# Engineering a nanobody against an Acinetobacter pragensis protein

The target is a DUF1871 domain-containing protein from Acinetobacter pragensis.

Target sequence: MILKIYDPFYEASMNSEERSELFIQQIQNVLLHDWDPLNIRKNSSMQDEYDAYIVDVLDILEDENATAAEIAHCLQEIEHEFLGLKKPTDRAEKAAAKIWQHFENFIA

Starting nanobody, numbered sequentially: EVQLVESGGGLVQAGESLRLSCAASGSTSGFTRMGWYRQPPGKQREGVAAINSYGAPIYAESVKGRFAISKANAKNTVYLQMNSLRPEDTAVYYCKVSRSRTSYWGQGTQVTVSS

Computed backbone of the complex, before any changes:
Amino acid sequence: MILKIYDPFYEASMNSEERSELFIQQIQNVLLHDWDPLNIRKNSSMQDEYDAYIVDVLDILEDENATAAEIAHCLQEIEHEFLGLKKPTDRAEKAAAKIWQHFENFIA
Amino acid sequence: EVQLVESGGGLVQAGESLRLSCAASGSTSGFTRMGWYRQPPGKQREGVAAINSYGAPIYAESVKGRFAISKANAKNTVYLQMNSLRPEDTAVYYCKVSRSRTSYWGQGTQVTVSS
Repeated sequence: MILKIYDPFYEASMNSEERSELFIQQIQNVLLHDWDPLNIRKNSSMQDEYDAYIVDVLDILEDENATAAEIAHCLQEIEHEFLGLKKPTDRAEKAAAKIWQHFENFIA
Repeated sequence: EVQLVESGGGLVQAGESLRLSCAASGSTSGFTRMGWYRQPPGKQREGVAAINSYGAPIYAESVKGRFAISKANAKNTVYLQMNSLRPEDTAVYYCKVSRSRTSYWGQGTQVTVSS
């Protein structure tokens, strides 16, 4: 993108629908590129594998008392309970922190 | 308060099917994730299947292709169709629903699969 040095006024000129679409894409990108517990980010046929979890993140963020830790716990539950990934890592916490940063920018 | 009642468990032969139901009552609006967990004999509880507020399912790898989760929002009920059952599916199955920051659990229903 030609606008790599971020111009905060570019985002401010977007309507609310465009801002919401950008935020959803940001969540999608974090889940695929930063979280990626199945290590599928380079598999061109699986780029949407984590898209269902975007809704789980958004459901957490609808609560006015939401925290980045709740996002991390949600991702950890998926890893541990459904994907069988029992080894402790900081993957979910790092992904949650990035999502939280995008959320703070979204609501600013 | 929310009460969850599981039903549909029982004793079946390997290869047979069962359908579990979990009916929620009480203050039932605003559920987000609903799902099924199981505790095999002598093991820790594990996730089986869950369905989010959009209706998208997630499955444990061991049950993919054999189990199907669904929900009936008007009835506040989540279902688990279990096909091609195996002895390793033997467990107490628990319904779990989430709302905001709170999760609610059922008391469990026994599923036993004999060879």

All structures and binding effects described here are computed predictions, not measurements.

## CDR2 and the target's helical surface

The first mutant changes the nanobody's alanine 50 to tyrosine and is predicted to improve binding. Ala50 rests against target Phe82. Tyrosine keeps that contact and also reaches target Asp56, lying against it and forming a hydrogen bond. An aromatic ring tipped with a hydroxyl plausibly suits this pairing of a nonpolar residue and an acid. Elsewhere, nanobody Arg33 gains a salt bridge to target Glu77, and nanobody Ile58 meets target Ala52. This mutant becomes the template, the best design so far and the basis for further changes.

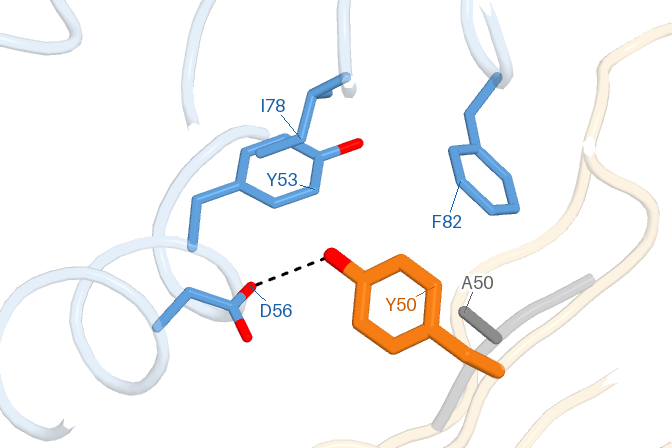
Alanine 50 (gray) to tyrosine (orange), with target Tyr53, Asp56, Ile78 and Phe82 (blue). Only one of the repeated predictions is pictured each time, with dashes for its possible hydrogen bonds; the text follows the consensus of the predictions, so the two can differ.

Combining tyrosine 50 to leucine, serine 53 to threonine and tyrosine 59 to lysine is predicted to be severely damaging. No reliable complex emerges. Leucine cannot reproduce the hydrogen bond to target Asp56, Ser53 normally bonds to target Asp59, and Tyr59 only grazes target Phe82. This mutant cannot separate the effects of its changes.

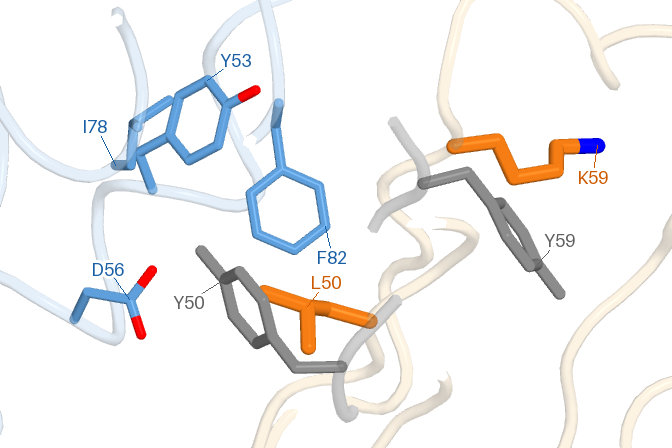
Tyrosine 50 to leucine and tyrosine 59 to lysine, with target Tyr53, Asp56, Ile78 and Phe82.

Changing tyrosine 54 to asparagine is predicted to be tolerated, with little difference from the template. Both side chains lie against target Val55, suggesting that this contact does not need a ring, although nanobody Ile58 loses touch with target Ala52. The template keeps Tyr54.

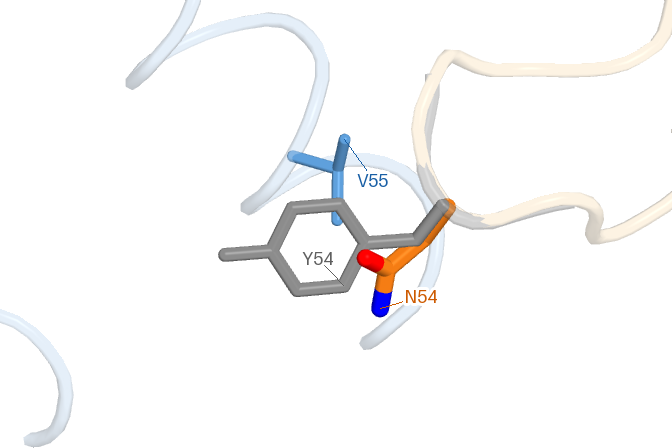
Tyrosine 54 to asparagine, beside target Val55.

## CDR3 near target Asp63

The serine 100 to leucine mutant is predicted to bind more weakly. Serine hydrogen-bonds to target Asp63, whereas leucine only brushes it and offers its carboxylate no polar partner. Nanobody Arg101 also loses contact with Asp63, and nanobody Asn52 loses its bond to the backbone of target Ala52. A new backbone hydrogen bond between framework Gly47 and target Glu81 apparently does not compensate.

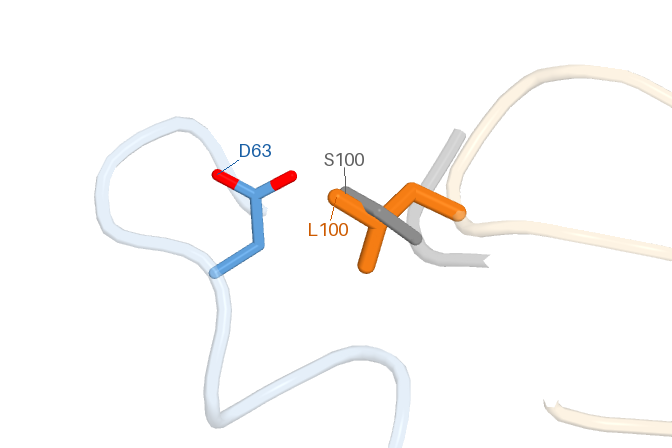
Serine 100 to leucine, beside target Asp63.

## CDR2 positions 50, 52 and 53

Changing asparagine 52 to alanine is predicted to impair binding sharply. In the template, Asn52 bonds to the backbone of target Ala52 and nestles against target Val55. The mutant has no dependable bound arrangement, perhaps because a methyl group cannot replace the amide's hydrogen bond.

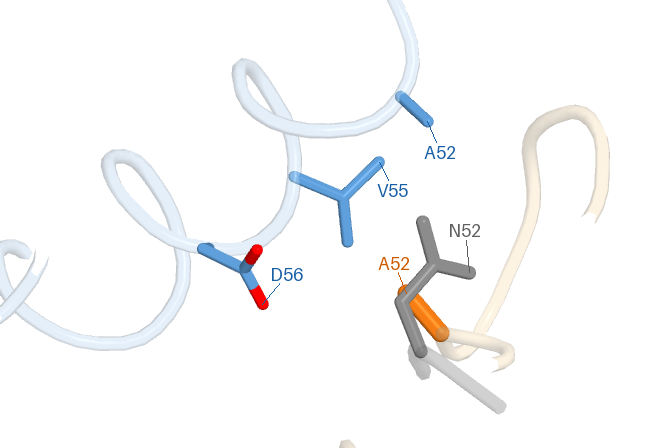
Asparagine 52 to alanine, with target Ala52, Val55 and Asp56.

Serine 53 to tyrosine ranks far lower than the template. The small serine bonds to target Asp59, while the mutant cannot be placed on the target with confidence. Tyrosine also has a hydroxyl, but carries it on a bulky ring that may not fit here.

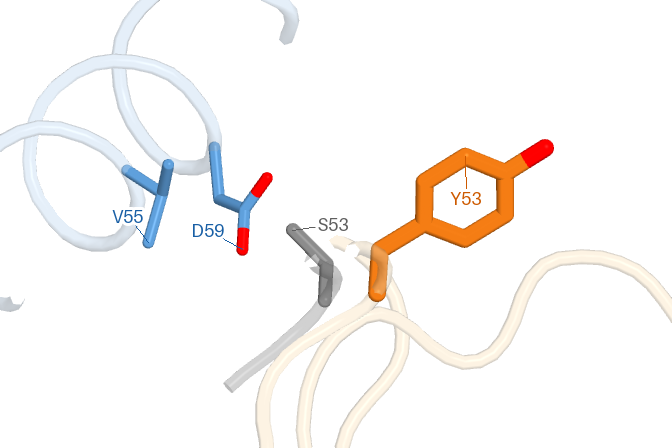
Serine 53 to tyrosine, with target Val55 and Asp59.

Serine 53 to threonine, now made alone, is predicted to diminish binding greatly. The hydrogen bond to target Asp59 survives, so the contacts do not explain the loss. The position may have little tolerance for even an extra methyl group. This change could by itself account for the earlier triple mutant's result.

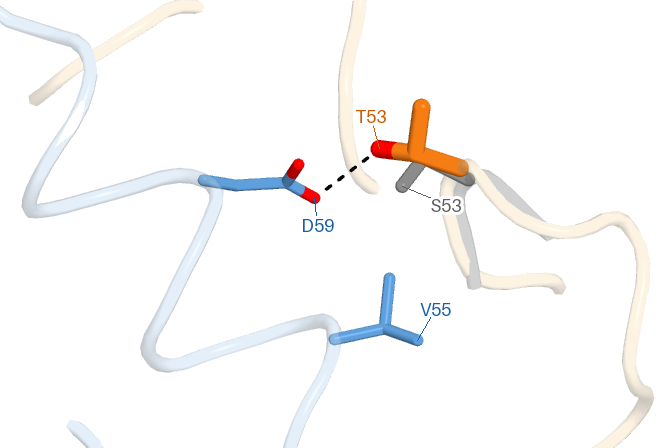
Serine 53 to threonine, with target Val55 and Asp59.

With asparagine 52 changed to glutamate, the nanobody is predicted to bind much more weakly. Its position on the target becomes uncertain. Glutamate cannot donate a hydrogen bond as the amide can, and would bring negative charge near target Asp56 and Asp59. Together with the alanine mutant, this suggests a need for a compact, neutral donor.

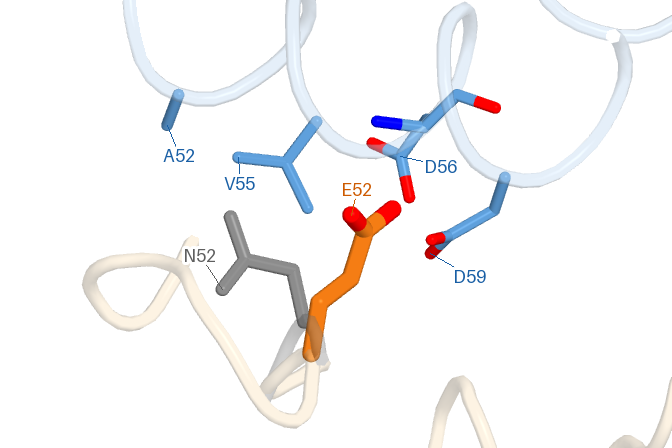
Asparagine 52 to glutamate, overlaid on the template's pose with target Ala52, Val55, Asp56 and Asp59.

Tyrosine 50 to histidine is predicted to be highly damaging. No trustworthy complex is obtained. Histidine is aromatic and can form hydrogen bonds, but it is shorter and more polar, and may be unable to span target Phe82 and Asp56 as tyrosine does.

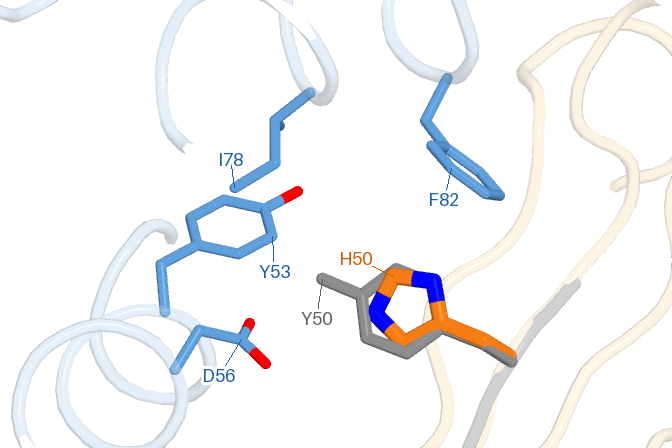
Tyrosine 50 to histidine, overlaid on the template's pose with target Tyr53, Asp56, Ile78 and Phe82.

## CDR3 and its neighboring loops

Changing serine 98 to tryptophan is predicted to boost binding. Serine makes no lasting contact with the target, whereas tryptophan lies along target Glu77 and hydrogen-bonds to it. The indole probably helps by supplying both a broad surface and an NH donor. Meanwhile, nanobody Ser100 settles against target Asp63, and nanobody Arg33 trades its salt bridge with target Asp56 for simple contact. The template now carries Tyr50 and Trp98.

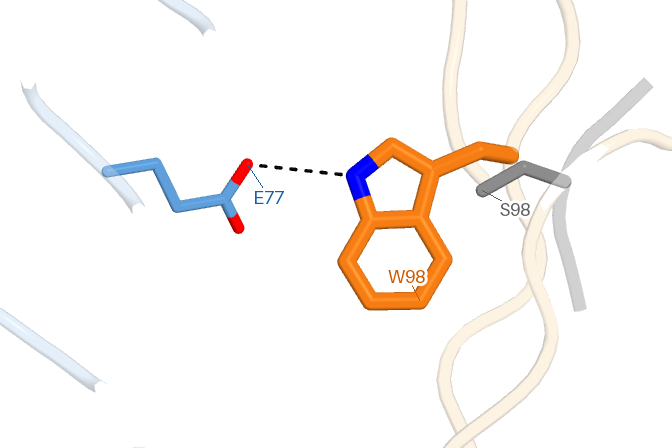
Serine 98 to tryptophan, beside target Glu77.

A mutant with tyrosine 50 to isoleucine, isoleucine 58 to aspartate and serine 100 to tryptophan ranks much lower. Its binding mode is unresolved. The changes remove the hydroxyls that serve target Asp56 and Asp63, and put a charge where Ile58 meets the rings of target Tyr53 and Phe82. Any of these could contribute.

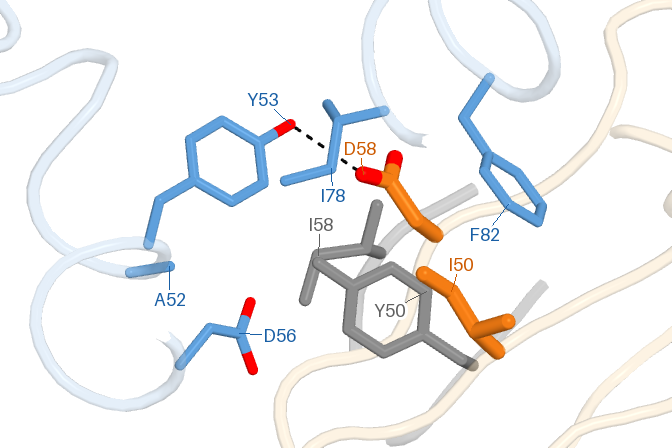
Isoleucine 58 to aspartate and tyrosine 50 to isoleucine, with target Ala52, Tyr53, Asp56, Ile78 and Phe82.

Together, serine 53 to asparagine, tyrosine 59 to glutamine and arginine 101 to phenylalanine are predicted to impair binding severely. Asn53 still bonds to target Asp59, and Gln59 skims target Phe82 much as tyrosine does. Phe101 gives up arginine's salt bridge to target Glu70 and its contacts with target Asp63 and Asn65, instead resting against Glu70 and bonding to it through the backbone. Earlier mutants make position 53 a suspect, but the cause is not isolated.

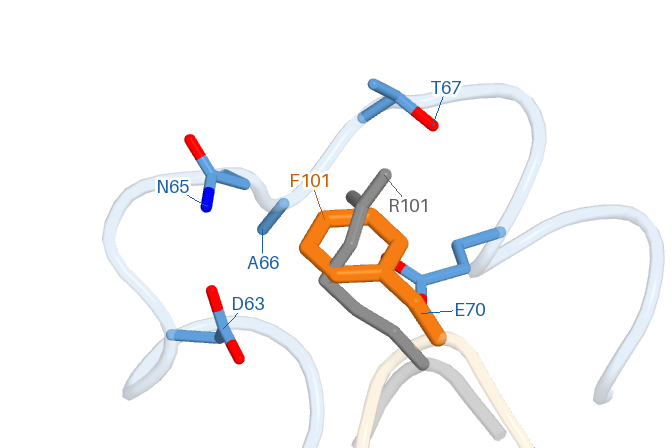
Arginine 101 to phenylalanine, with target Asp63, Asn65 and Glu70.

Serine 100 to aspartate is predicted to diminish binding markedly. A negative charge replaces the hydroxyl that bonds to target Asp63, and nanobody Trp98 loses its hold on target Glu77. Repulsion between the aspartates may disturb the loop, which would explain why this change costs more than leucine did in the earlier template.

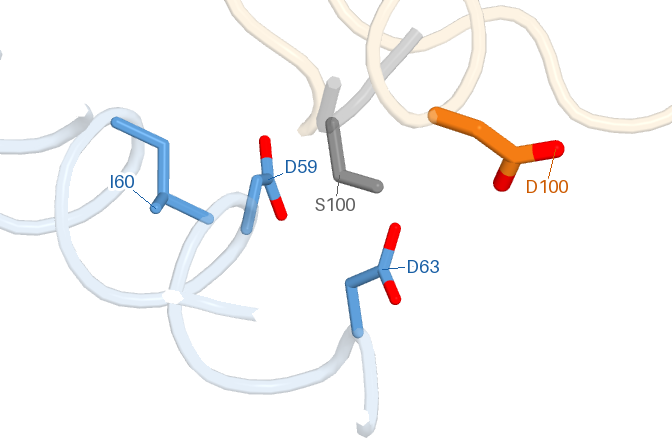
Serine 100 to aspartate, with target Asp59, Ile60 and Asp63.

The mutant combining asparagine 52 to valine, serine 53 to arginine and lysine 96 to glutamine is predicted to bind far more weakly. It yields no convincing complex. Two sensitive CDR2 residues are replaced, and neutral glutamine cannot maintain the salt bridge from Lys96 to target Glu77. Their separate costs are unknown.

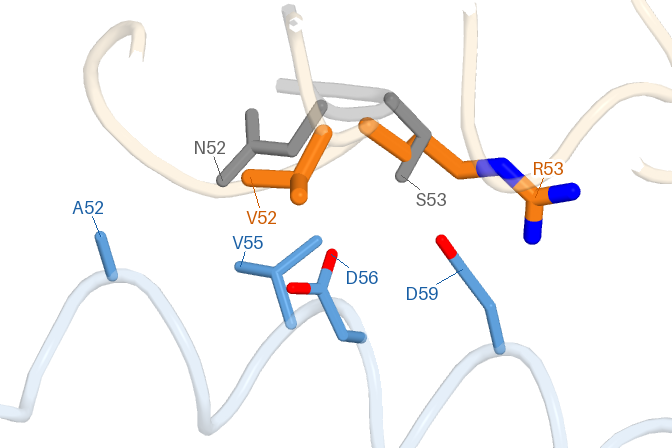
Asparagine 52 to valine and serine 53 to arginine, overlaid on the template's pose with target Ala52, Val55, Asp56 and Asp59.

## CDR1 and CDR3 position 101

Arginine 33 to histidine, tyrosine 50 to phenylalanine and arginine 101 to leucine are jointly predicted to be very damaging. The model finds no reliable placement. The changes remove the arginines that form salt bridges to target Glu77 and Glu70, along with the hydroxyl that reaches target Asp56. Losing these partners for the acids may matter, but no one change can be blamed.

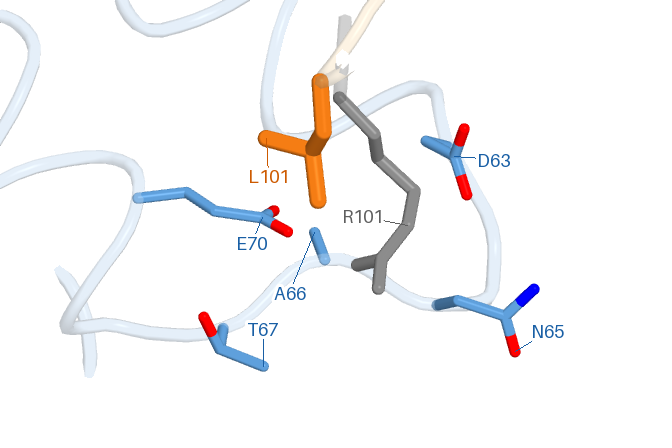
Arginine 101 to leucine, overlaid on the template's pose with target Asp63, Asn65 and Glu70.

Threonine 32 to arginine ranks far below the template. Arginine retains threonine's contact with target Asp59, bonds to its backbone and reaches target Ile60. Nanobody Arg33 also regains its salt bridge to target Asp56, while nanobody Arg101 loses touch with target Asp63 and Asn65. These contacts do not readily explain so large a drop, though the longer side chain may crowd CDR3.

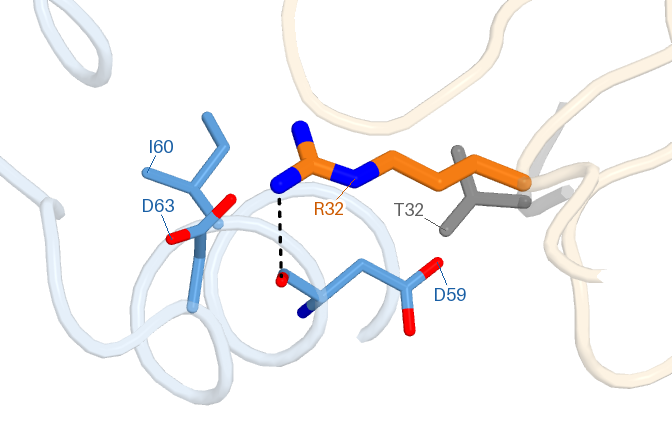
Threonine 32 to arginine, with target Asp59, Ile60 and Asp63.

The combination of phenylalanine 31 to isoleucine, proline 57 to glutamate and arginine 101 to glycine is predicted to be advantageous. Positions 31 and 57 make no persistent target contact before or after, and Gly101 only brushes target Asp63 and Glu70, giving up the salt bridge. Nanobody Arg33 loses its contacts with target Asp56 and Glu77, and nanobody Ser100 loses its bond to Asp63, while nanobody Asn52 gains a hydrogen bond to Asp56. The contacts leave the gain largely unexplained, and no single change can take the credit. All three enter the template.

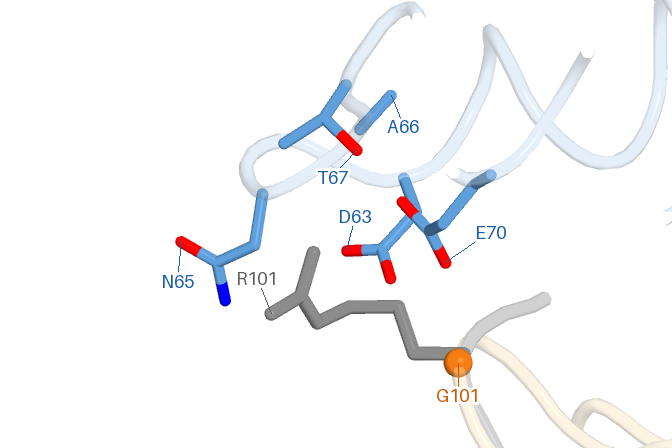
Arginine 101 to glycine, with target Asp63, Asn65 and Glu70.

## The assembled interface

This last template is the best design overall, carrying Ile31, Tyr50, Glu57, Trp98 and Gly101. Its interface is modelled with confidence, and it ranks far higher than the starting nanobody.

Final sequence: EVQLVESGGGLVQAGESLRLSCAASGSTSGITRMGWYRQPPGKQREGVAYINSYGAEIYAESVKGRFAISKANAKNTVYLQMNSLRPEDTAVYYCKVWRSGTSYWGQGTQVTVSS

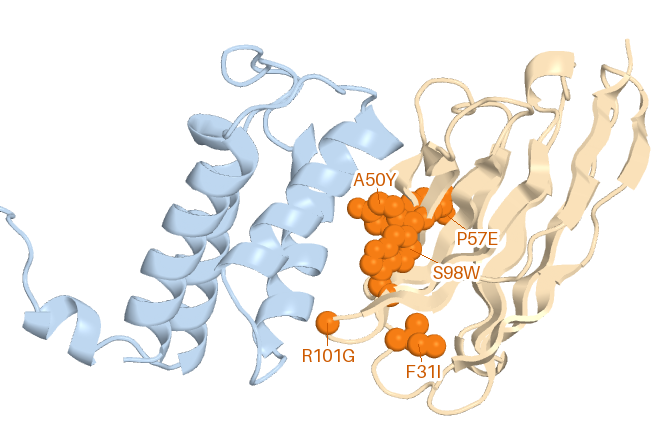
The final complex, with the target in pale blue, the nanobody in pale orange and side chains that differ from the start as orange spheres.

The predictions favor a binder that covers the target's aromatic residues while offering hydrogen-bond donors to the surrounding acids. In CDR2, this means tyrosine at 50 to span target Phe82 and Asp56, asparagine at 52 for target Asp56 and the Ala52 backbone, and serine at 53 for target Asp59. Nonpolar Ile58 covers target Tyr53 and Phe82, while position 54 accepts tyrosine or asparagine.

Target Glu77 favors tryptophan at nanobody position 98, accompanied by Lys96 and framework Tyr37. Nanobody Gly47 bonds to target Glu81 through its backbone, although neither framework residue is varied here. The salt bridges from nanobody Arg33 and Arg101 appear dispensable, at least in the final combination.

The predictions argue against enlarging the nanobody's Ser53 or Thr32, replacing its Tyr50 or Asn52, and putting leucine or aspartate at position 100. Above all, they favor side chains of suitable size and reach, with no added negative charge directly facing the target's acids.